Engineer: An aspartate lies within an unbroken run of acidic residues on our target, a biotin/lipoyl-binding carrier protein from Micrococcaceae, and the binder facing it is a nanobody, numbered sequentially along its chain.

Target: MAETIAADMGANVWKILVAPGDKVEEDDVFMILEAMKMEIPVTAEDSGTVLSIDVAEGDVVAPGQALIQFESE

Starting binder: QVKLQQSGGGLVQPGGSLRLSCAASESISGKNLMGWYRQAPGNQRELVATIADSGRTYYADSVKGRFTISRDNAKNTVYLQMNNLEPGDTAVYYCNLQVRGSDGVSTYYWGQGTQVTVSS

Modelled complex:
Amino acid sequence: MAETIAADMGANVWKILVAPGDKVEEDDVFMILEAMKMEIPVTAEDSGTVLSIDVAEGDVVAPGQALIQFESE
Amino acid sequence: QVKLQQSGGGLVQPGGSLRLSCAASESISGKNLMGWYRQAPGNQRELVATIADSGRTYYADSVKGRFTISRDNAKNTVYLQMNNLEPGDTAVYYCNLQVRGSDGVSTYYWGQGTQVTVSS
Repeated sequence: MAETIAADMGANVWKILVAPGDKVEEDDVFMILEAMKMEIPVTAEDSGTVLSIDVAEGDVVAPGQALIQFESE
Repeated sequence: QVKLQQSGGGLVQPGGSLRLSCAASESISGKNLMGWYRQAPGNQRELVATIADSGRTYYADSVKGRFTISRDNAKNTVYLQMNNLEPGDTAVYYCNLQVRGSDGVSTYYWGQGTQVTVSS
């Protein structure tokens, strides 16, 4: 099932830890965002495969902005 | 309201070890993530390590192979074993709990902080 992983809040994209085609397990970390003077992990809720990455490191994102297109199992 | 009570920390020589503990005041139901951040003066809080309710762990590159995170669900407690400590590990360490609600919004809880100082 395809789904969009979106930002919870305004943040900077600090590190992207996955690439298109990567398989992930539940609770693996996709990327680290910077907000509220801290590093915030974005985690997988389900196992699946990364389809695409909608942002680049250094981007500023708004709440609800797409980060990753994800195919959950 | 969940409260996080930290213990451990202190002064240690380079190469030494410390163990940090953090107890939650009640059981945490649902998807959650426990872990530690650290903050040196003038810096933002750096993510150190996390452990999900599933047991899945994450470590910052700077601590991989030296730090180990674990949790004891019966005691609602998370632990950070810190080995081969370096002066760069000197910081205030904050326990963190992130609870994800059904609406996708996370609630953050913080411990009081404990100082770790690595100096000869």

How do they meet?

Analyst: Every structure and binding outcome here is computed, not measured. That aspartate is Asp27, in the target's Glu25 to Asp28 loop, which faces the binder's CDR1 and CDR2. The binder's framework residues Arg45 and Leu47 make backbone hydrogen bonds along the target's Lys37 to Glu39 stretch, while CDR3 reaches the target's Met38 and Glu45.

Engineer: Does S54K+Y108W bind more tightly than the starting design?

Analyst: Yes, it is predicted to, and both replacements are kept. In CDR2, Ser54 hydrogen-bonds to the target's Asp27, whereas the longer, positive Lys54 forms a salt bridge with Glu26. In CDR3, Tyr108 rests on the target's Met38, and the broader Trp108 also covers Ile40. Either could account for the gain.

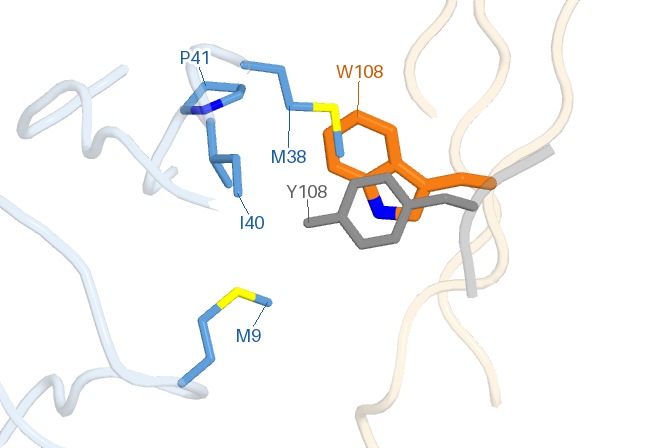
Y108W beside target Met9, Met38, Ile40 and Pro41, with the old side chain gray, the new one orange and target residues blue. These views use one predicted model apiece and draw its polar contacts as dashes; some don't hold up in repeat predictions, and the text doesn't count them.

Engineer: Does R56I give the target a stronger partner than the best design so far?

Analyst: No, a far weaker one is predicted. Arg56 in CDR2 lies against the target's Glu25 and Asp27 and pairs with Asp28. Isoleucine offers those carboxylates neither charge nor hydrogen bonds, which probably explains why no reliable pose emerges.

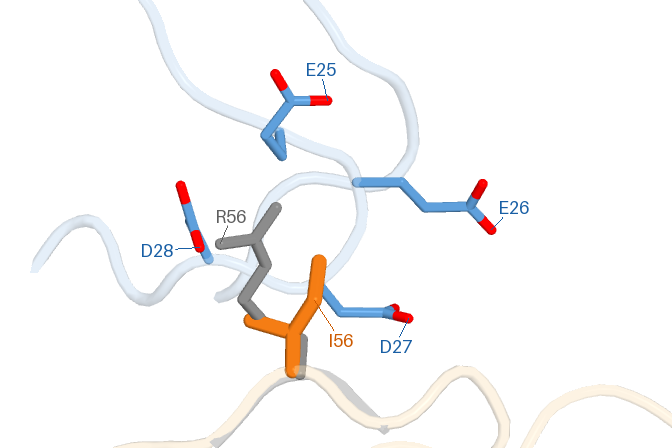
R56I overlaid on the earlier pose, beside target Glu25 through Asp28.

Engineer: How does K54R+Y58H look for binding?

Analyst: Poor; predicted binding deteriorates, and the binder's placement is uncertain. Arginine preserves the charge that Lys54 presents to the target's Glu26. Tyr58 in CDR2 covers the target's Leu17, Val29 and Ile32, a hydrophobic patch that may suit the smaller, more polar histidine less well, though neither replacement is isolated.

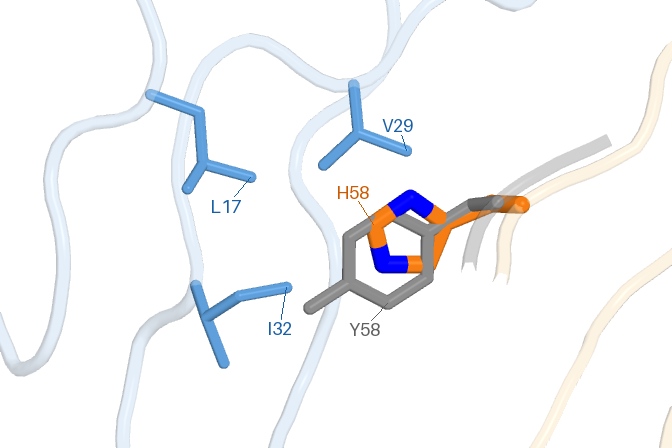
Y58H beside target Leu17, Val29 and Ile32.

Engineer: Would you class L33Y as affinity-enhancing, affinity-reducing or neutral?

Analyst: Affinity-enhancing in the prediction, so it joins the best design so far. Leu33 in CDR1 only grazes the target's Pro41. Tyr33 lies against Asp27 and Thr43 and hydrogen-bonds to both. That added reach and polarity apparently outweigh the loss of a salt bridge between the binder's Asp61 and the target's Lys15.

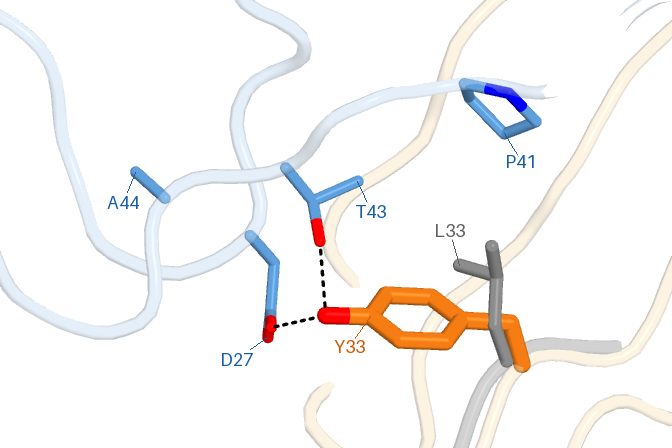
L33Y beside target Asp27, Pro41, Thr43 and Ala44.

Engineer: Does Y33H+R100P bind more tightly?

Analyst: No; computed binding is far weaker, with no dependable pose. The mutant replaces Tyr33, the partner of the target's Asp27 and Thr43, and removes the charge with which Arg100 in CDR3 pairs with Glu45. Proline may also distort that loop, but the effects cannot be separated here.

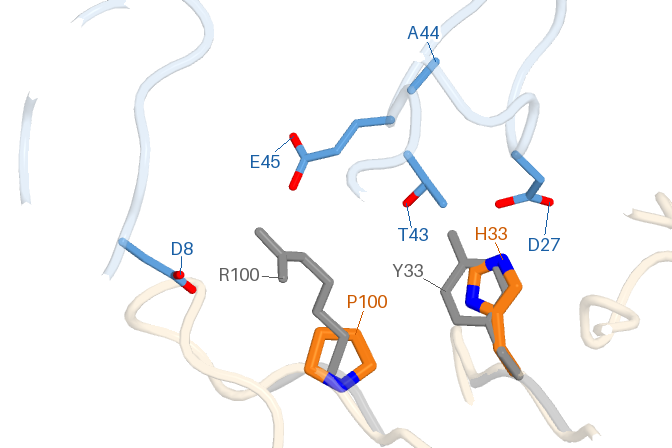
Y33H+R100P beside target Asp8, Asp27, Thr43, Ala44 and Glu45.

Engineer: Does Y58F+S106W make a stronger partner?

Analyst: Yes, a stronger one is expected, and both replacements carry forward. Phe58 covers the target's Leu17, Val29 and Ile32 as tyrosine does, without a hydroxyl to accommodate. In CDR3, Ser106 has no lasting contact and Trp106 merely brushes the target's Glu45. These contacts do not reveal which replacement helps.

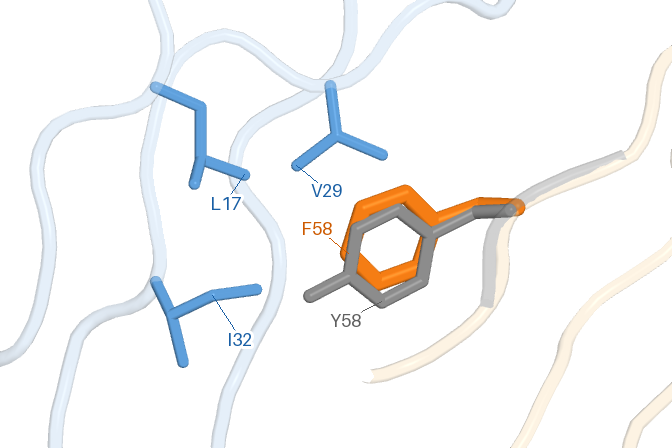
Y58F beside target Leu17, Val29 and Ile32.

Engineer: What is the outlook for K54N+F58V?

Analyst: Poor; predicted binding falls sharply, and the pose is unresolved. Asparagine cannot reproduce Lys54's salt bridge to the target's Glu26, and valine may be too short to span the hydrophobic patch under Phe58. Both losses could contribute.

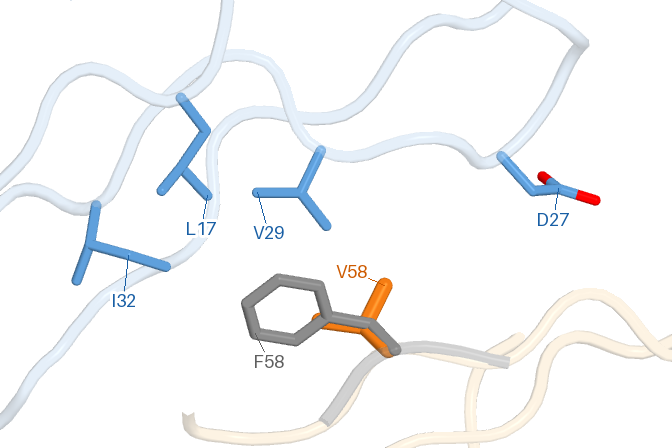
F58V overlaid on the earlier pose, beside target Leu17, Asp27, Val29 and Ile32.

Engineer: How would you classify Y33W+F58T?

Analyst: As strongly affinity-reducing in the model, again without a trustworthy pose. Tryptophan is bulkier than Tyr33 and lacks its hydroxyl, so it may fit poorly at the target's Asp27 and Thr43. Threonine also puts a small polar group in place of the Phe58 ring, leaving the cause ambiguous.

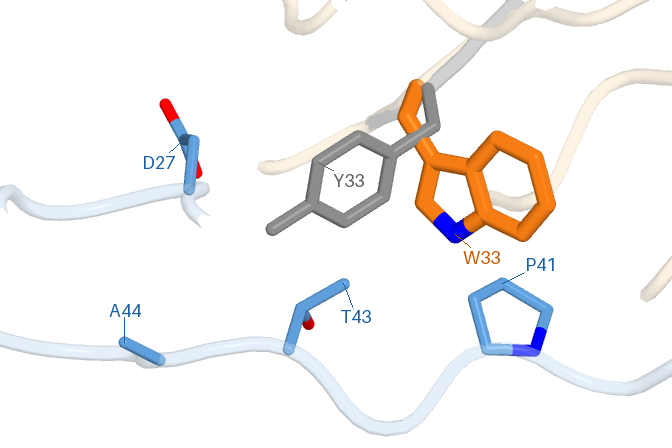
Y33W overlaid on the earlier pose, beside target Asp27, Pro41, Thr43 and Ala44.

Engineer: Is binding tighter with K31F+F58Y?

Analyst: No, it is predicted to be weaker. Lys31 in CDR1 forms salt bridges with the target's Glu26 and Asp27. The mutant docks differently, with Phe31 just reaching the target's Val60 and Tyr58 leaving the hydrophobic patch for Gly64. Since tyrosine occupies that patch in earlier designs, the lysine replacement is the likelier cause of the move.

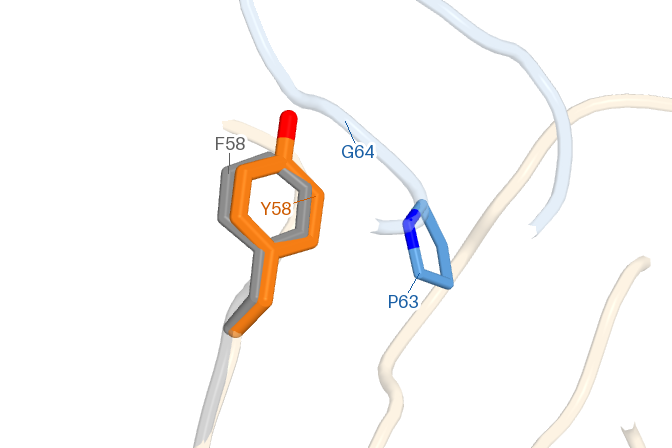
F58Y beside target Pro63 and Gly64, with the old binder overlaid on the new pose.

Engineer: Does F58N alone give the target a stronger partner?

Analyst: No, a much weaker one by prediction. Asn58 gains a hydrogen bond to the backbone of the target's Asp27 and still touches Val29, but loses Phe58's contacts with Leu17 and Ile32. The hydrogen bond seems a poor trade for that hydrophobic cover.

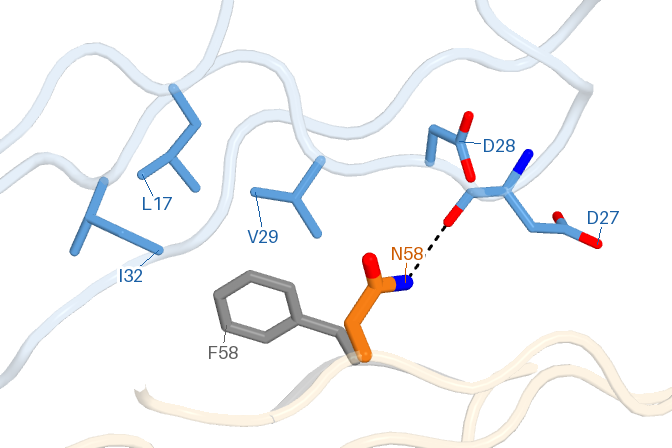
F58N beside target Leu17, Asp27, Asp28, Val29 and Ile32.

Engineer: How does R56I look now, on the best design so far?

Analyst: Poor again; modelled binding drops steeply and no convincing pose appears. Arg56 here lies along the target's Glu25, Asp27 and Asp28, with a salt bridge to Asp28. The gains made elsewhere apparently cannot compensate for putting a hydrocarbon side chain among those acids.

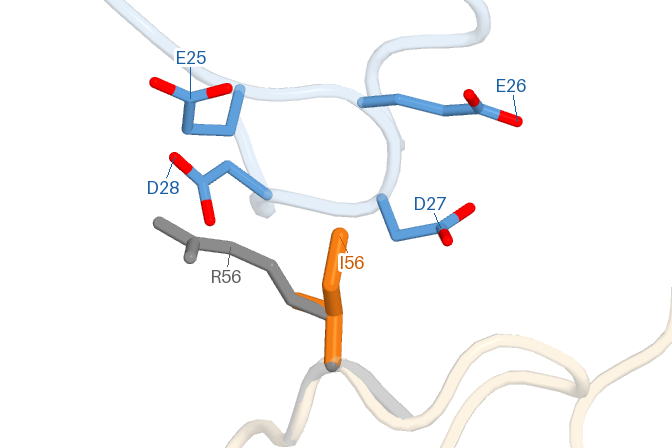
R56I overlaid on the preceding best design's pose, beside target Glu25 through Asp28.

Engineer: Which class does F58W fall into?

Analyst: Neutral, as computed, so Phe58 stays. Tryptophan covers the same target residues, Leu17, Val29 and Ile32. The patch seems to accept a larger aromatic ring without rewarding the extra size.

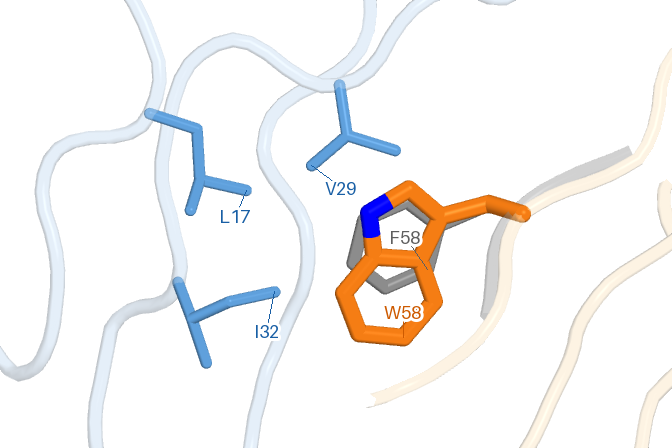
F58W beside target Leu17, Val29 and Ile32.

Engineer: Does K31F on its own tighten binding?

Analyst: No; predicted binding is far weaker. Lys31's salt bridges to the target's Glu26 and Asp27 disappear, and the binder shifts to a pose where Phe31 only skims Val60. This replacement is thus enough to move the binder, probably because a nonpolar ring cannot satisfy the acidic loop.

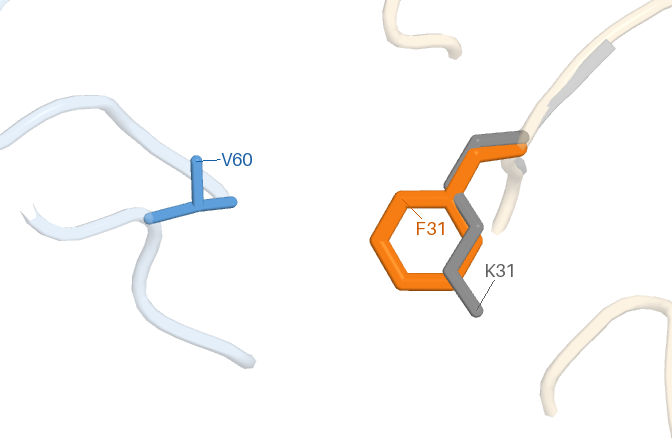
K31F beside target Val60, with the old binder overlaid on the new pose.

Engineer: Is R100K+G104H a stronger partner?

Analyst: No, an equivalent one in the prediction, and neither replacement is kept. Lys100 preserves Arg100's salt bridge to the target's Glu45, suggesting that either positive side chain serves. Position 104 in CDR3 makes no persistent target contact as glycine or histidine.

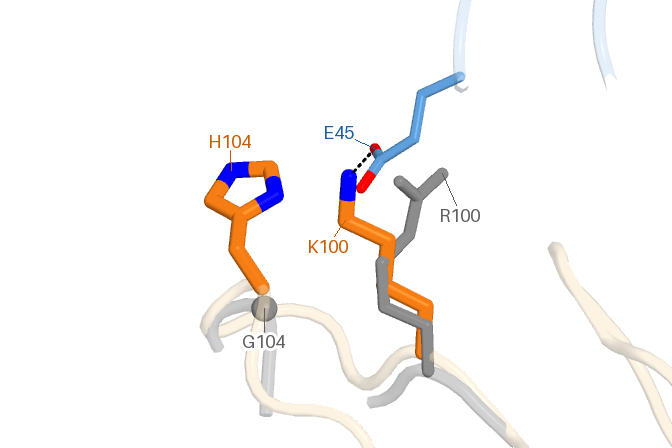
R100K+G104H with target Glu45.

Engineer: How does W108R look?

Analyst: Poor; expected binding deteriorates greatly, and the model cannot place the binder with confidence. Trp108 lies on the target's Met38 and Ile40, where arginine would bring a charge to nonpolar side chains. Positive charge appears useful only where it has a suitable partner, even on this acidic target.

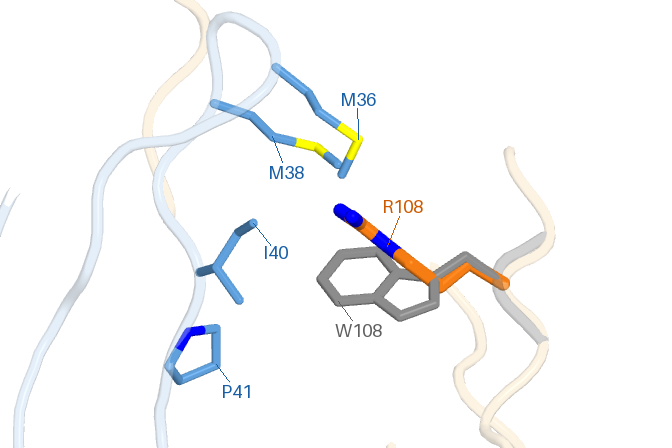
W108R overlaid on the earlier pose, beside target Met36, Met38, Ile40 and Pro41.

Engineer: And the classification for K54N+R56H?

Analyst: Strongly affinity-reducing, by prediction. The salt bridges from Lys54 to the target's Glu26 and from Arg56 to Asp28 are both lost. The binder takes another pose in which neither new residue holds a contact, plausibly because both are shorter and largely uncharged.

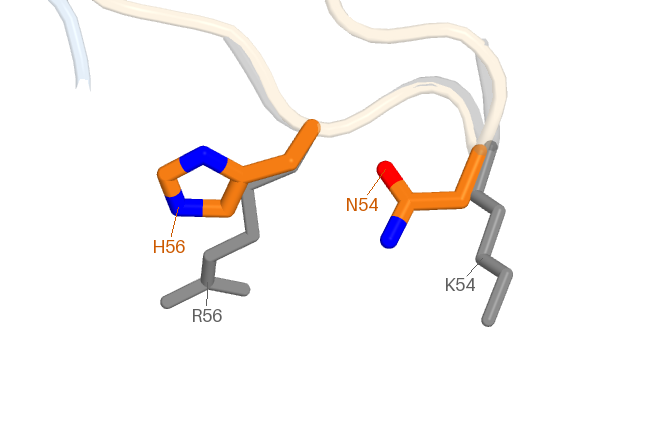
K54N+R56H with the old binder overlaid on the new pose and no target residue near enough to draw.

Engineer: Does K31H+R100N bind more tightly?

Analyst: No; modelled binding is much weaker, with no settled pose. The mutant gives up the charge of Lys31, facing the target's Glu26 and Asp27, and that of Arg100, facing Glu45. Weakening both attachments together may be too much, although their shares are unknown.

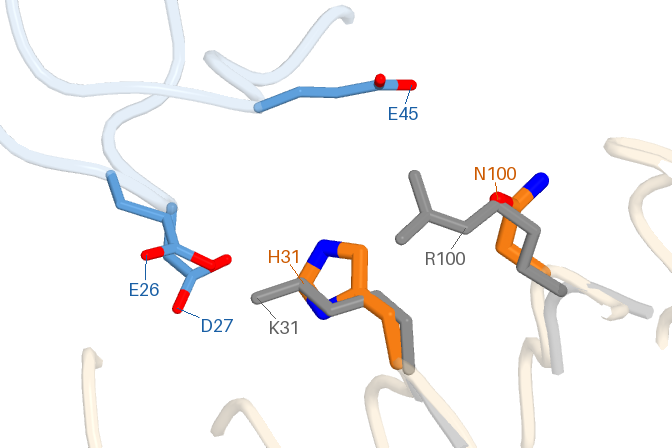
K31H+R100N overlaid on the earlier pose, beside target Glu26, Asp27 and Glu45.

Engineer: Does K31H+Y33H give the target a stronger partner?

Analyst: No, an equivalent one is predicted, so it is not adopted. His31 trades Lys31's salt bridges for packing against the target's Glu26 and a hydrogen bond to Asp27. His33 keeps the hydrogen bond to Asp27 and touches Thr43 without bonding to it, while the binder's Arg100 gains packing against Glu45. Tolerance of this pair points toward the replacements at position 100 in the earlier mutants containing these histidines, though it does not isolate them.

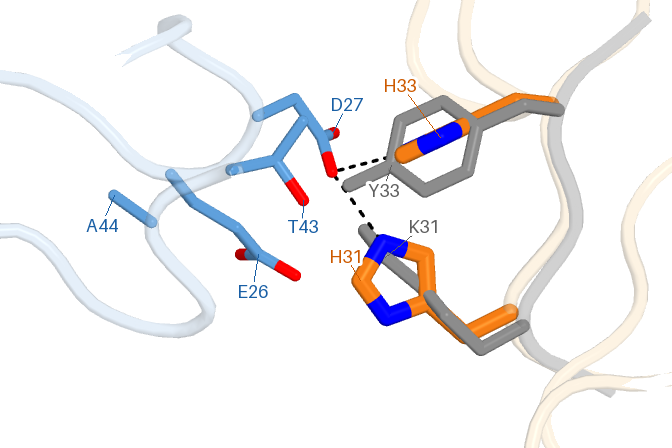
K31H+Y33H beside target Glu26, Asp27, Thr43 and Ala44.

Engineer: Which design is best overall?

Analyst: The one carrying L33Y+S54K+Y58F+S106W+Y108W. It is predicted to bind far better than the starting design, with moderate confidence in its interface.

Final binder: QVKLQQSGGGLVQPGGSLRLSCAASESISGKNYMGWYRQAPGNQRELVATIADKGRTFYADSVKGRFTISRDNAKNTVYLQMNNLEPGDTAVYYCNLQVRGSDGVWTWYWGQGTQVTVSS

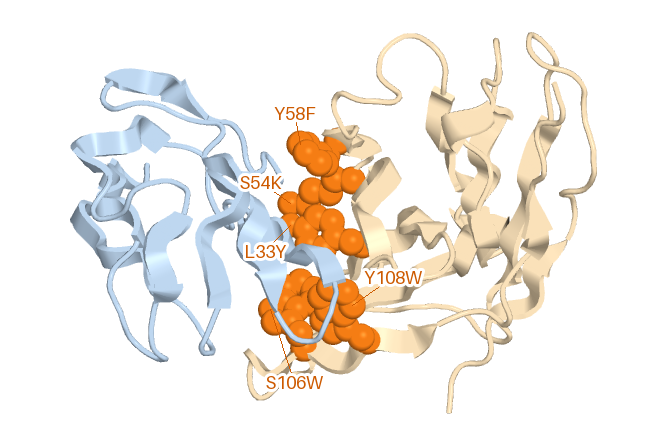
The final complex, with the target pale blue, the binder pale orange and side chains that differ from the start as orange spheres.

Engineer: What does this target want from a binder?

Analyst: The predictions favor positive or hydrogen-bonding side chains at its acidic residues. The binder's Arg56 pairs with the target's Asp28, Lys54 with Glu26, Lys31 with Glu26 and Asp27, and arginine or lysine at 100 with Glu45. Tyr33 links the target's Asp27 and Thr43, though histidines at binder positions 31 and 33 together do about as well.

They also favor large aromatic rings on the hydrophobic patches: phenylalanine or tryptophan at binder position 58 over the target's Leu17, Val29 and Ile32, and tryptophan at 108 over Met38 and Ile40. The framework contacts from binder residues 44 to 47 and Trp110 persist in the final design, but their importance is untested. The predictions argue against nonpolar side chains at binder positions 31 and 56, small polar ones at 58, a positive charge at 108, and losing the charge at 100 alongside other changes at the interface.